Researcher: An aspartate met by three binder arginines marks this site on the DUF1963 domain-containing protein of Alteromonas sediminis.

The target sequence is: MVWAMPSPGLPFLPKATVNKECYAMTMFTRPDFLEEKSKKVSIWASTVPQSEIPDDYFAESYGEDDDYSEFCKDFNMGWYDHDFAEIADEYGENNLEKLSLASFGESFAEEACKQCGDAIIDVFFLLYDIKYDPSRSGVKESKYFRFIGVFNYEV

The starting minibinder, our first reference, is: RRDYRTEREYRYVYARIARAAQRLAGADVLDAIIEPDGMLYVVYARLRYPDGTVEAKVMRVPNPFPPDR

Computed backbone of the complex, before any changes:
Amino acid sequence: MVWAMPSPGLPFLPKATVNKECYAMTMFTRPDFLEEKSKKVSIWASTVPQSEIPDDYFAESYGEDDDYSEFCKDFNMGWYDHDFAEIADEYGENNLEKLSLASFGESFAEEACKQCGDAIIDVFFLLYDIKYDPSRSGVKESKYFRFIGVFNYEV
Amino acid sequence: RRDYRTEREYRYVYARIARAAQRLAGADVLDAIIEPDGMLYVVYARLRYPDGTVEAKVMRVPNPFPPDR
Repeated sequence: MVWAMPSPGLPFLPKATVNKECYAMTMFTRPDFLEEKSKKVSIWASTVPQSEIPDDYFAESYGEDDDYSEFCKDFNMGWYDHDFAEIADEYGENNLEKLSLASFGESFAEEACKQCGDAIIDVFFLLYDIKYDPSRSGVKESKYFRFIGVFNYEV
Repeated sequence: RRDYRTEREYRYVYARIARAAQRLAGADVLDAIIEPDGMLYVVYARLRYPDGTVEAKVMRVPNPFPPDR
């Protein structure tokens, strides 16, 4: 069946090297959670100080491999479009200020801040037009980040 | 800045910021200054929105480039 051929840039894997469970966990079979123009933003909060997060945590191998980042591996995501990504970090004095400094943060900062409880968060990672769902990925918290929810943003 | 990684990486980040402005807000990037900062880039940009207004904005985006090999 011709139209059932693998997507561009993803060769059909040899059968002998991948079982079904491993194959389902590959970058190209994981969900991307993209809902373009949805006005949803998915937010993760760091569980460690920013200094403990590797400088290459979001790095991808351009030009040699179509690799996904350690973040994507940790949260069982296939990939995300870097056009939708933003970081809110230590420049804010508190959780609310950090979130408010994000590009559209005034529309969601208060609600997102409530999901942090009493924790002091060093870094937030934001994906616009992404509706992450830990019931599908199986991951709510990983090595350096915890998913805190999906919120509405306004431009 | 003479001290950021490569001109190629600068141009990539600029292009992605321009795409993001269009896709998220319908805005044009008029110019930008891009500074690497560990796991992220700090971007100082002027955006023109569809109604003609211009806004200066500071954005922080993840650094997608691996460290030097």

How do they fit together?

Modeller: Every structure and outcome here is computed, not measured. That aspartate is the target's Asp83, contacted by Arg16, Arg19 and Arg23 on the binder's helix. A binder strand also pairs with the target's backbone at Ile87.

Researcher: On that strand, binder Arg60 makes the backbone bond, packs against target Ile87 and Tyr91, and forms a salt bridge with Asp89. Binder Asn63, in a loop, grazes target Phe58 and Ala59. Is R60P/N63S likely to harm binding?

Modeller: Yes, it is predicted to be harmful. The candidate has no reliable pose, so contacts cannot show which edit is responsible.

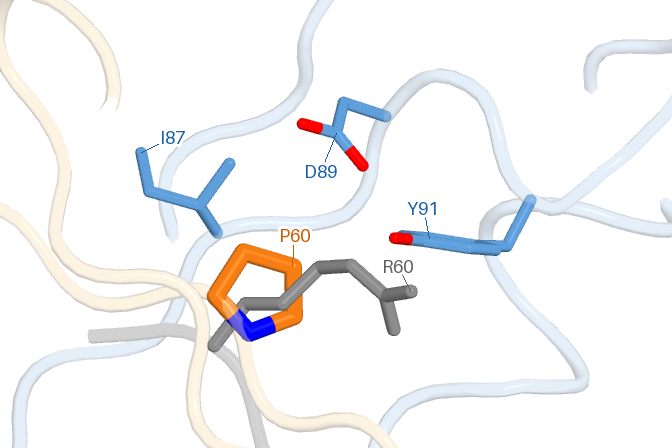
R60P with target Ile87, Asp89 and Tyr91, showing the old side chain in gray, the new in orange and target residues in blue. In every panel, a dashed line is a polar contact in that particular model; the description keeps to bonds found in a majority of the models.

Researcher: Would R60P alone, replacing that same arginine, hurt the interaction?

Modeller: Yes, it is expected to. Proline keeps the backbone bond and packing but cannot pair with target Asp89, and binder Arg23 loses its bridge to target Glu36. The missing charge pairs may explain the decline.

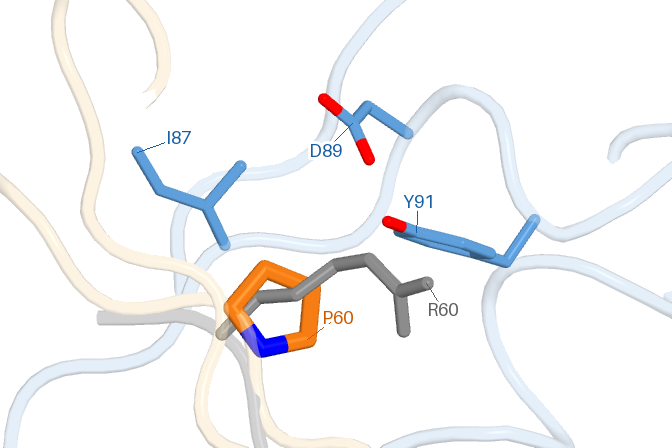
R60P beside target Ile87, Asp89 and Tyr91.

Researcher: Leu24, on the binder's helix, rests against target Phe84, Phe104 and Tyr128. What happens to binding with L24I?

Modeller: Predicted binding stays put. Isoleucine keeps those partners and adds Tyr153, suggesting this aromatic patch accepts either hydrophobic shape.

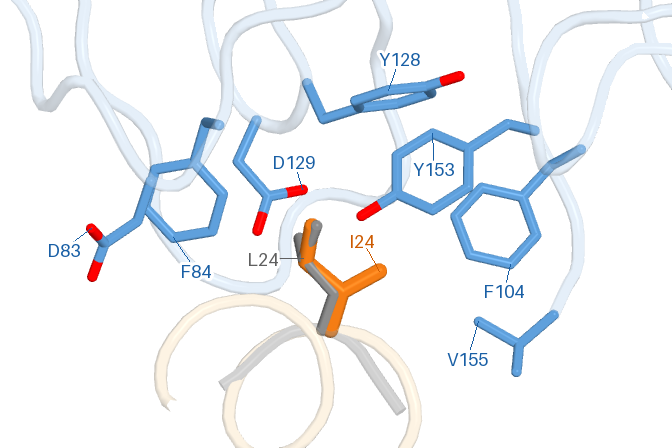
L24I among target Phe84, Phe104, Tyr128 and Tyr153.

Researcher: Binder Met39, in a loop, contacts target Gln50, Ile53, Asp55, Phe58 and Val123. In what direction, if any, would M39Y move binding?

Modeller: Neither way, as modelled. Tyrosine hydrogen-bonds to Gln50 and trades Val123 for Ile87, while binder Arg16 loses its bond to target Asp83's backbone. Gains and losses may cancel.

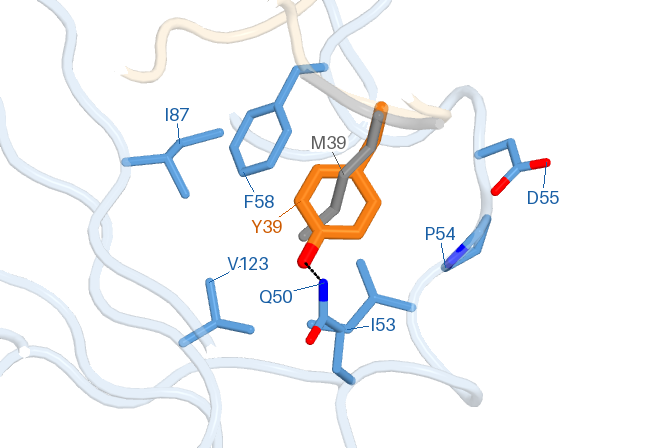
M39Y with target Gln50, Ile53, Asp55, Phe58 and Ile87.

Researcher: Leu40, on the binder's second strand, touches target Ile87. Would L40Y be an upgrade?

Modeller: Yes, a predicted upgrade, and it becomes the reference. Tyrosine keeps Ile87 and also packs against and hydrogen-bonds to target Asp89. A ring tipped with a hydroxyl plausibly suits this boundary between greasy and acidic surface. Binder Met39 shifts from target Gln50 and Val123 to Ile87.

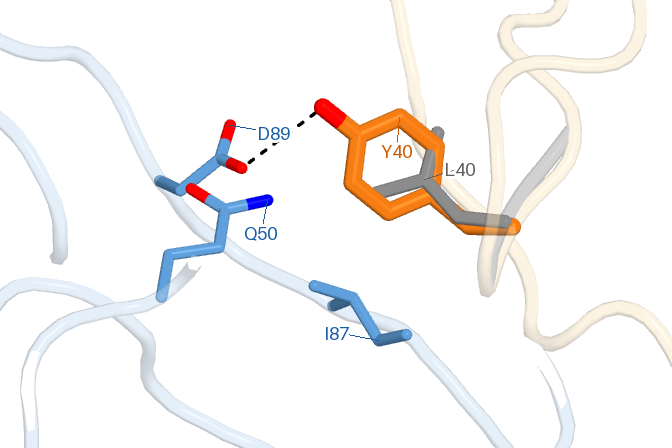
L40Y beside target Gln50, Ile87 and Asp89.

Researcher: Asp28, on the binder's first strand, has no lasting target contact. Is D28I likely to be harmful?

Modeller: No, it is predicted to be neutral, probably because isoleucine finds no partner either.

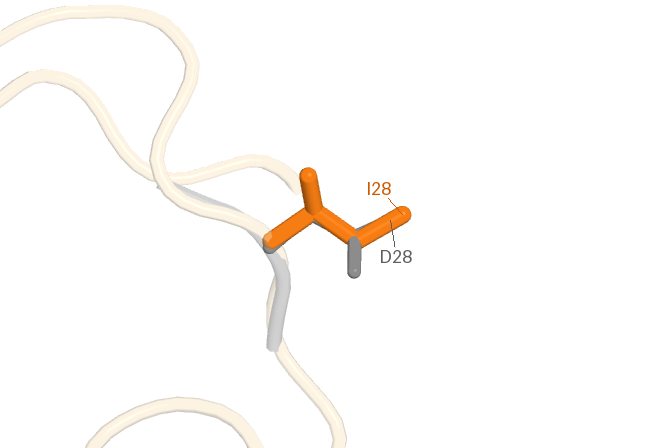
D28I, with no target residue close enough to draw.

Researcher: The binder's helical Ala20 sits against target Asp83, and its loop residue Pro64 shares a backbone hydrogen bond with target Glu60. Would A20G/P64T hurt?

Modeller: No, it is expected to help, and both edits join the reference. Glycine only brushes Asp83, while threonine keeps the backbone bond and packs against target Glu60 and His82. Binder Met39 returns to its earlier partners. The loop may fit more snugly, but neither edit can be credited alone.

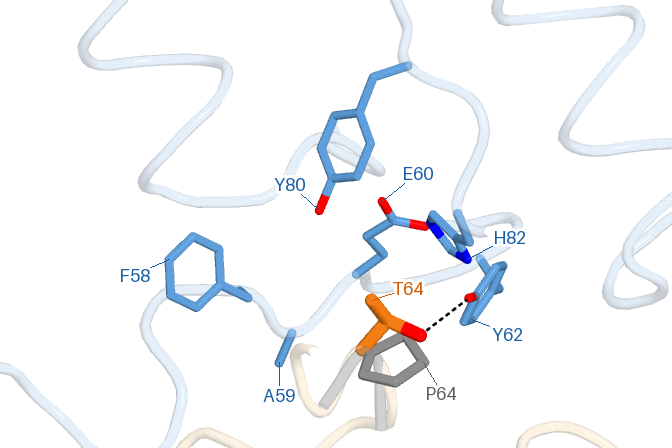
P64T near target Glu60, Tyr62 and His82, with the old binder laid onto the new pose.

Researcher: Binder Met39 is back in the pocket formed by target Gln50, Ile53, Asp55, Phe58 and Val123. Does binding get worse or better with M39L?

Modeller: Neither, by prediction. Leucine holds target Ile53, Asp55 and Phe58 but releases Gln50 and Val123, so those two contacts seem dispensable here.

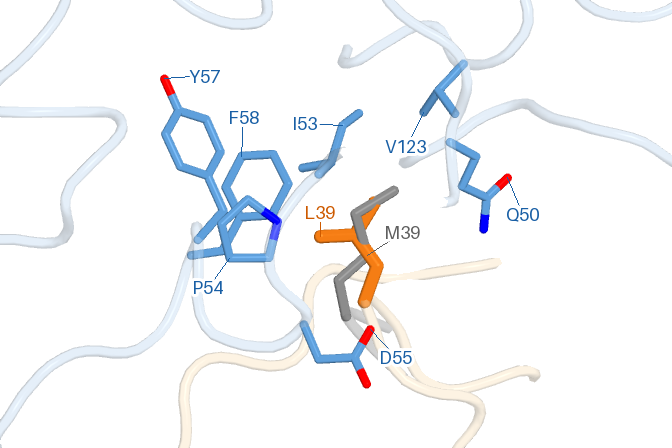
M39L with target Gln50, Ile53, Asp55, Phe58 and Val123.

Researcher: Binder Phe65, in a loop, skims target Ala59. Would swapping in F65Q be an upgrade?

Modeller: No, the prediction is more of a wash. Glutamine is equally peripheral, and a new hydrogen bond from binder Thr64 to target His82 brings no evident benefit.

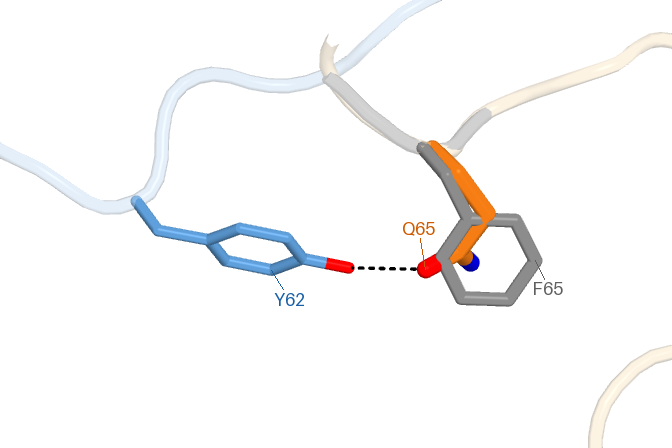
F65Q beside target Tyr62.

Researcher: Ala45, on the binder's second strand, has no regular target partner, and Met59, on its third, grazes target Glu86 and Ser103. Is A45R/M59Q likely to be harmful?

Modeller: Yes, predicted binding is far worse. No dependable pose emerges, so contacts cannot explain why.

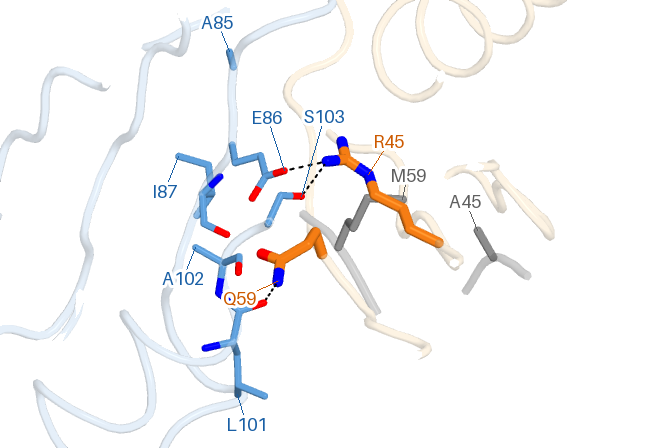
A45R/M59Q near target Glu86, Leu101 and Ser103.

Researcher: Would M59Q alone, changing that light contact with Glu86 and Ser103, hurt?

Modeller: No, the computed interaction stays about the same. Glutamine remains at the fringe, which may be why, although binder Lys57 gains a hydrogen bond to target Ser103.

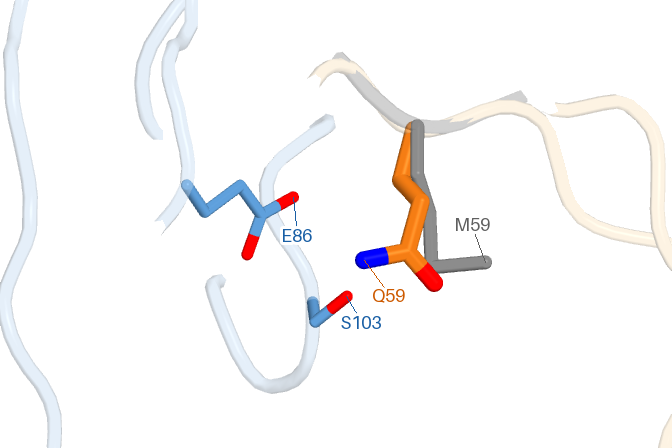
M59Q beside target Glu86 and Ser103.

Researcher: And what happens with A45R alone, replacing the unengaged alanine?

Modeller: Modelled binding holds steady. Arginine just reaches target Ser103, and extra packing along the binder's third strand brings no clear gain. The pair's damage therefore appears to need both edits.

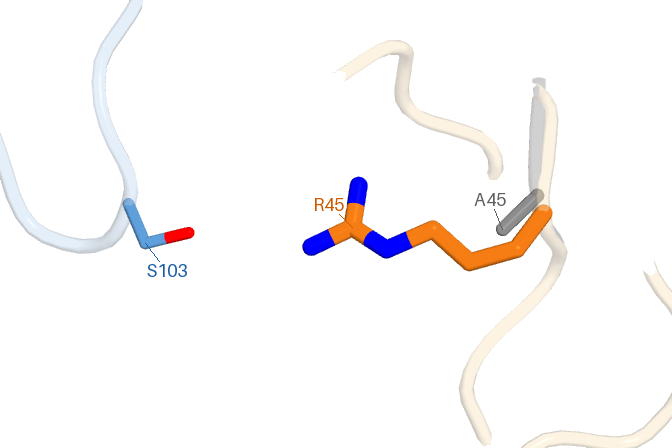
A45R beside target Ser103.

Researcher: Which way would M39L/A45R move binding, changing both the pocket methionine and that alanine?

Modeller: Sharply downward in the prediction, with no trustworthy pose to suggest a cause. Again, edits that are neutral separately fare badly together.

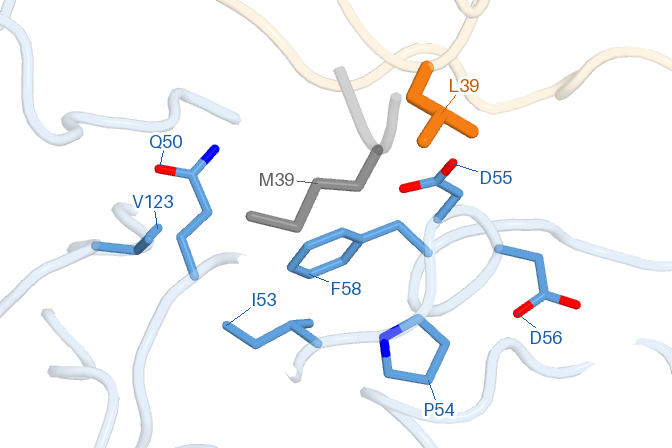
M39L near target Ile53, Asp55 and Phe58, with the candidate laid onto the earlier design's pose.

Researcher: Binder Arg16 lies against target His82 and hydrogen-bonds to its backbone, while Met39 still occupies its pocket. Does binding get worse or better with R16E/M39T?

Modeller: Worse, as computed. Glutamate keeps only the packing. Threonine hydrogen-bonds to target Asp55 and keeps Phe58 but loses Gln50, Ile53 and Val123, and binder Tyr40 leaves target Asp89 for Gln50 and Phe58. An underfilled pocket or added negative charge near an acidic surface could be responsible.

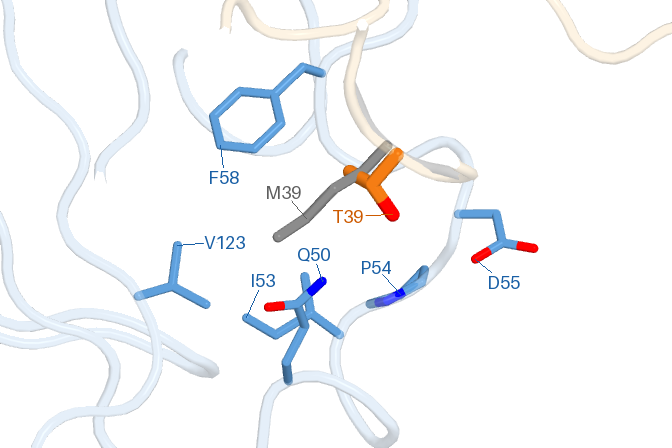
M39T with target Gln50, Ile53, Asp55 and Phe58.

Researcher: Tyr4, early in the binder's helix, makes no persistent target contact. Would Y4F be an upgrade?

Modeller: No, a predicted wash. Phenylalanine is no more engaged, so the hydroxyl seems unimportant.

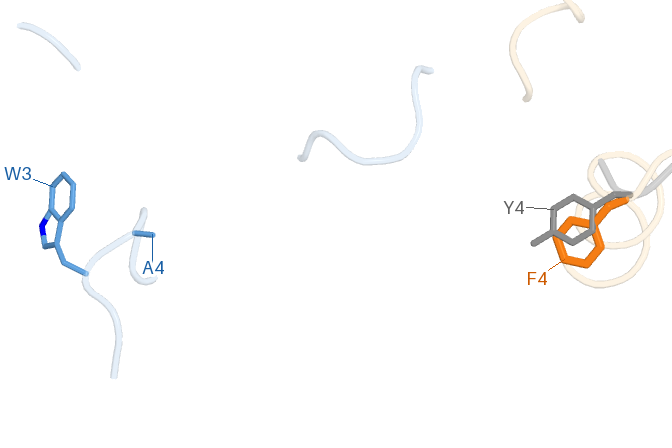
Y4F near target Trp3 and Ala4.

Researcher: Arg8, on the same helix, also lacks a stable target partner. Is R8M likely to be harmful?

Modeller: No, it is expected to be neutral, presumably because methionine also stays out of the interface.

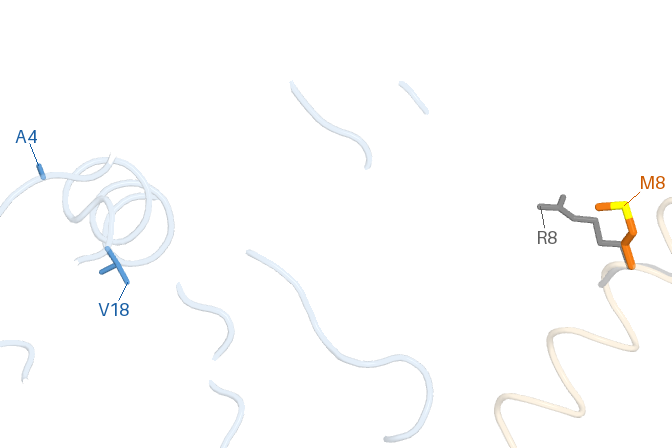
R8M near target Ala4 and Val18.

Researcher: Would R16T hurt, given binder Arg16's packing and hydrogen bond at target His82?

Modeller: No, it is predicted to help, and this candidate becomes the reference. Threonine keeps the packing and loses the bond, so the contacts don't explain the gain. A shorter side chain might simply be easier to accommodate.

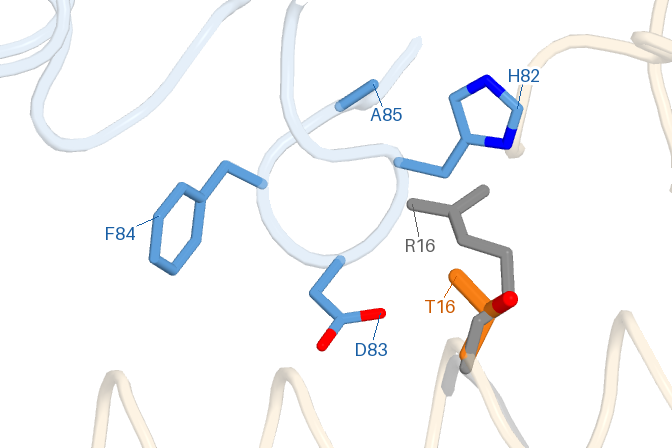
R16T beside target His82, Asp83, Phe84 and Ala85.

Researcher: Tyr44, on the binder's second strand, has no consistent target contact. What happens with Y44D?

Modeller: Computed binding is about unchanged, probably because aspartate doesn't engage the target either. The reference stands.

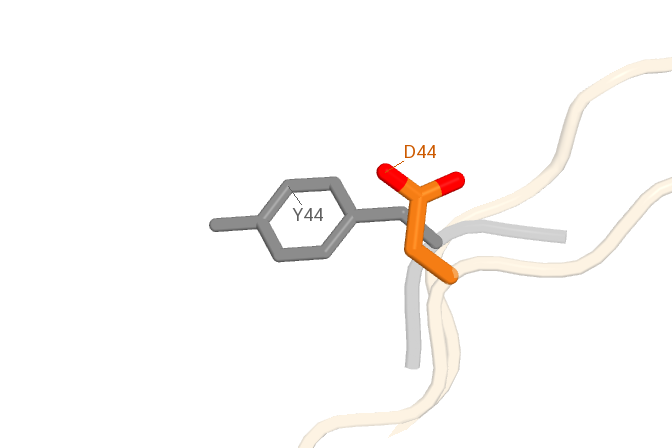
Y44D, with no target residue within drawing distance.

Researcher: Which design is best overall?

Modeller: The one carrying R16T/A20G/L40Y/P64T. It has a confidently modelled interface and is predicted to bind far better than the start.

Its sequence is: RRDYRTEREYRYVYATIARGAQRLAGADVLDAIIEPDGMYYVVYARLRYPDGTVEAKVMRVPNTFPPDR

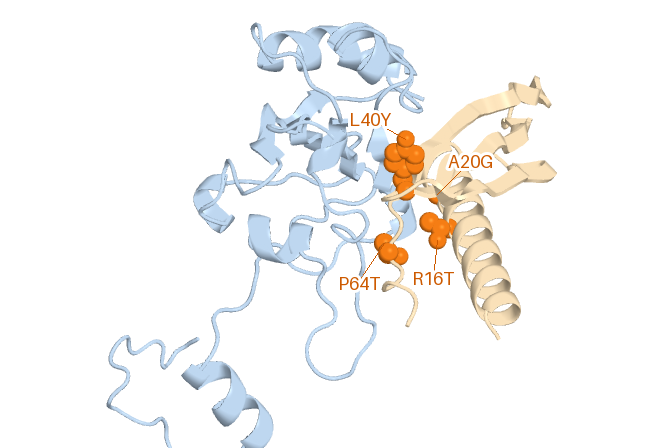
The whole final complex, with the target pale blue, the binder pale orange and side chains that differ from the start as orange spheres.

Researcher: What does this target want from a binder?

Modeller: The predictions favor positive charge placed where it can pair with the target's acids: binder Arg19 at Asp83, Arg23 at Glu36, Asp81 and Asp83, and Arg60 at Asp89. They retain backbone bonds from binder positions 60 and 64 to target Ile87 and Glu60, with binder Pro62 nestled against target Phe58, Ala85, Ile87 and Phe125.

For packing, they accept leucine or isoleucine at binder position 24 and a sizeable, mostly hydrophobic side chain at 39. They favor tyrosine at 40, spanning target Ile87 and Asp89, threonine at 16 against target His82, and binder Gly20 with Thr64 as a pair.

They disfavor R60P, R16E/M39T, and A45R combined with either M39L or M59Q. Single edits away from the interface change little, but edits that look harmless alone need checking together.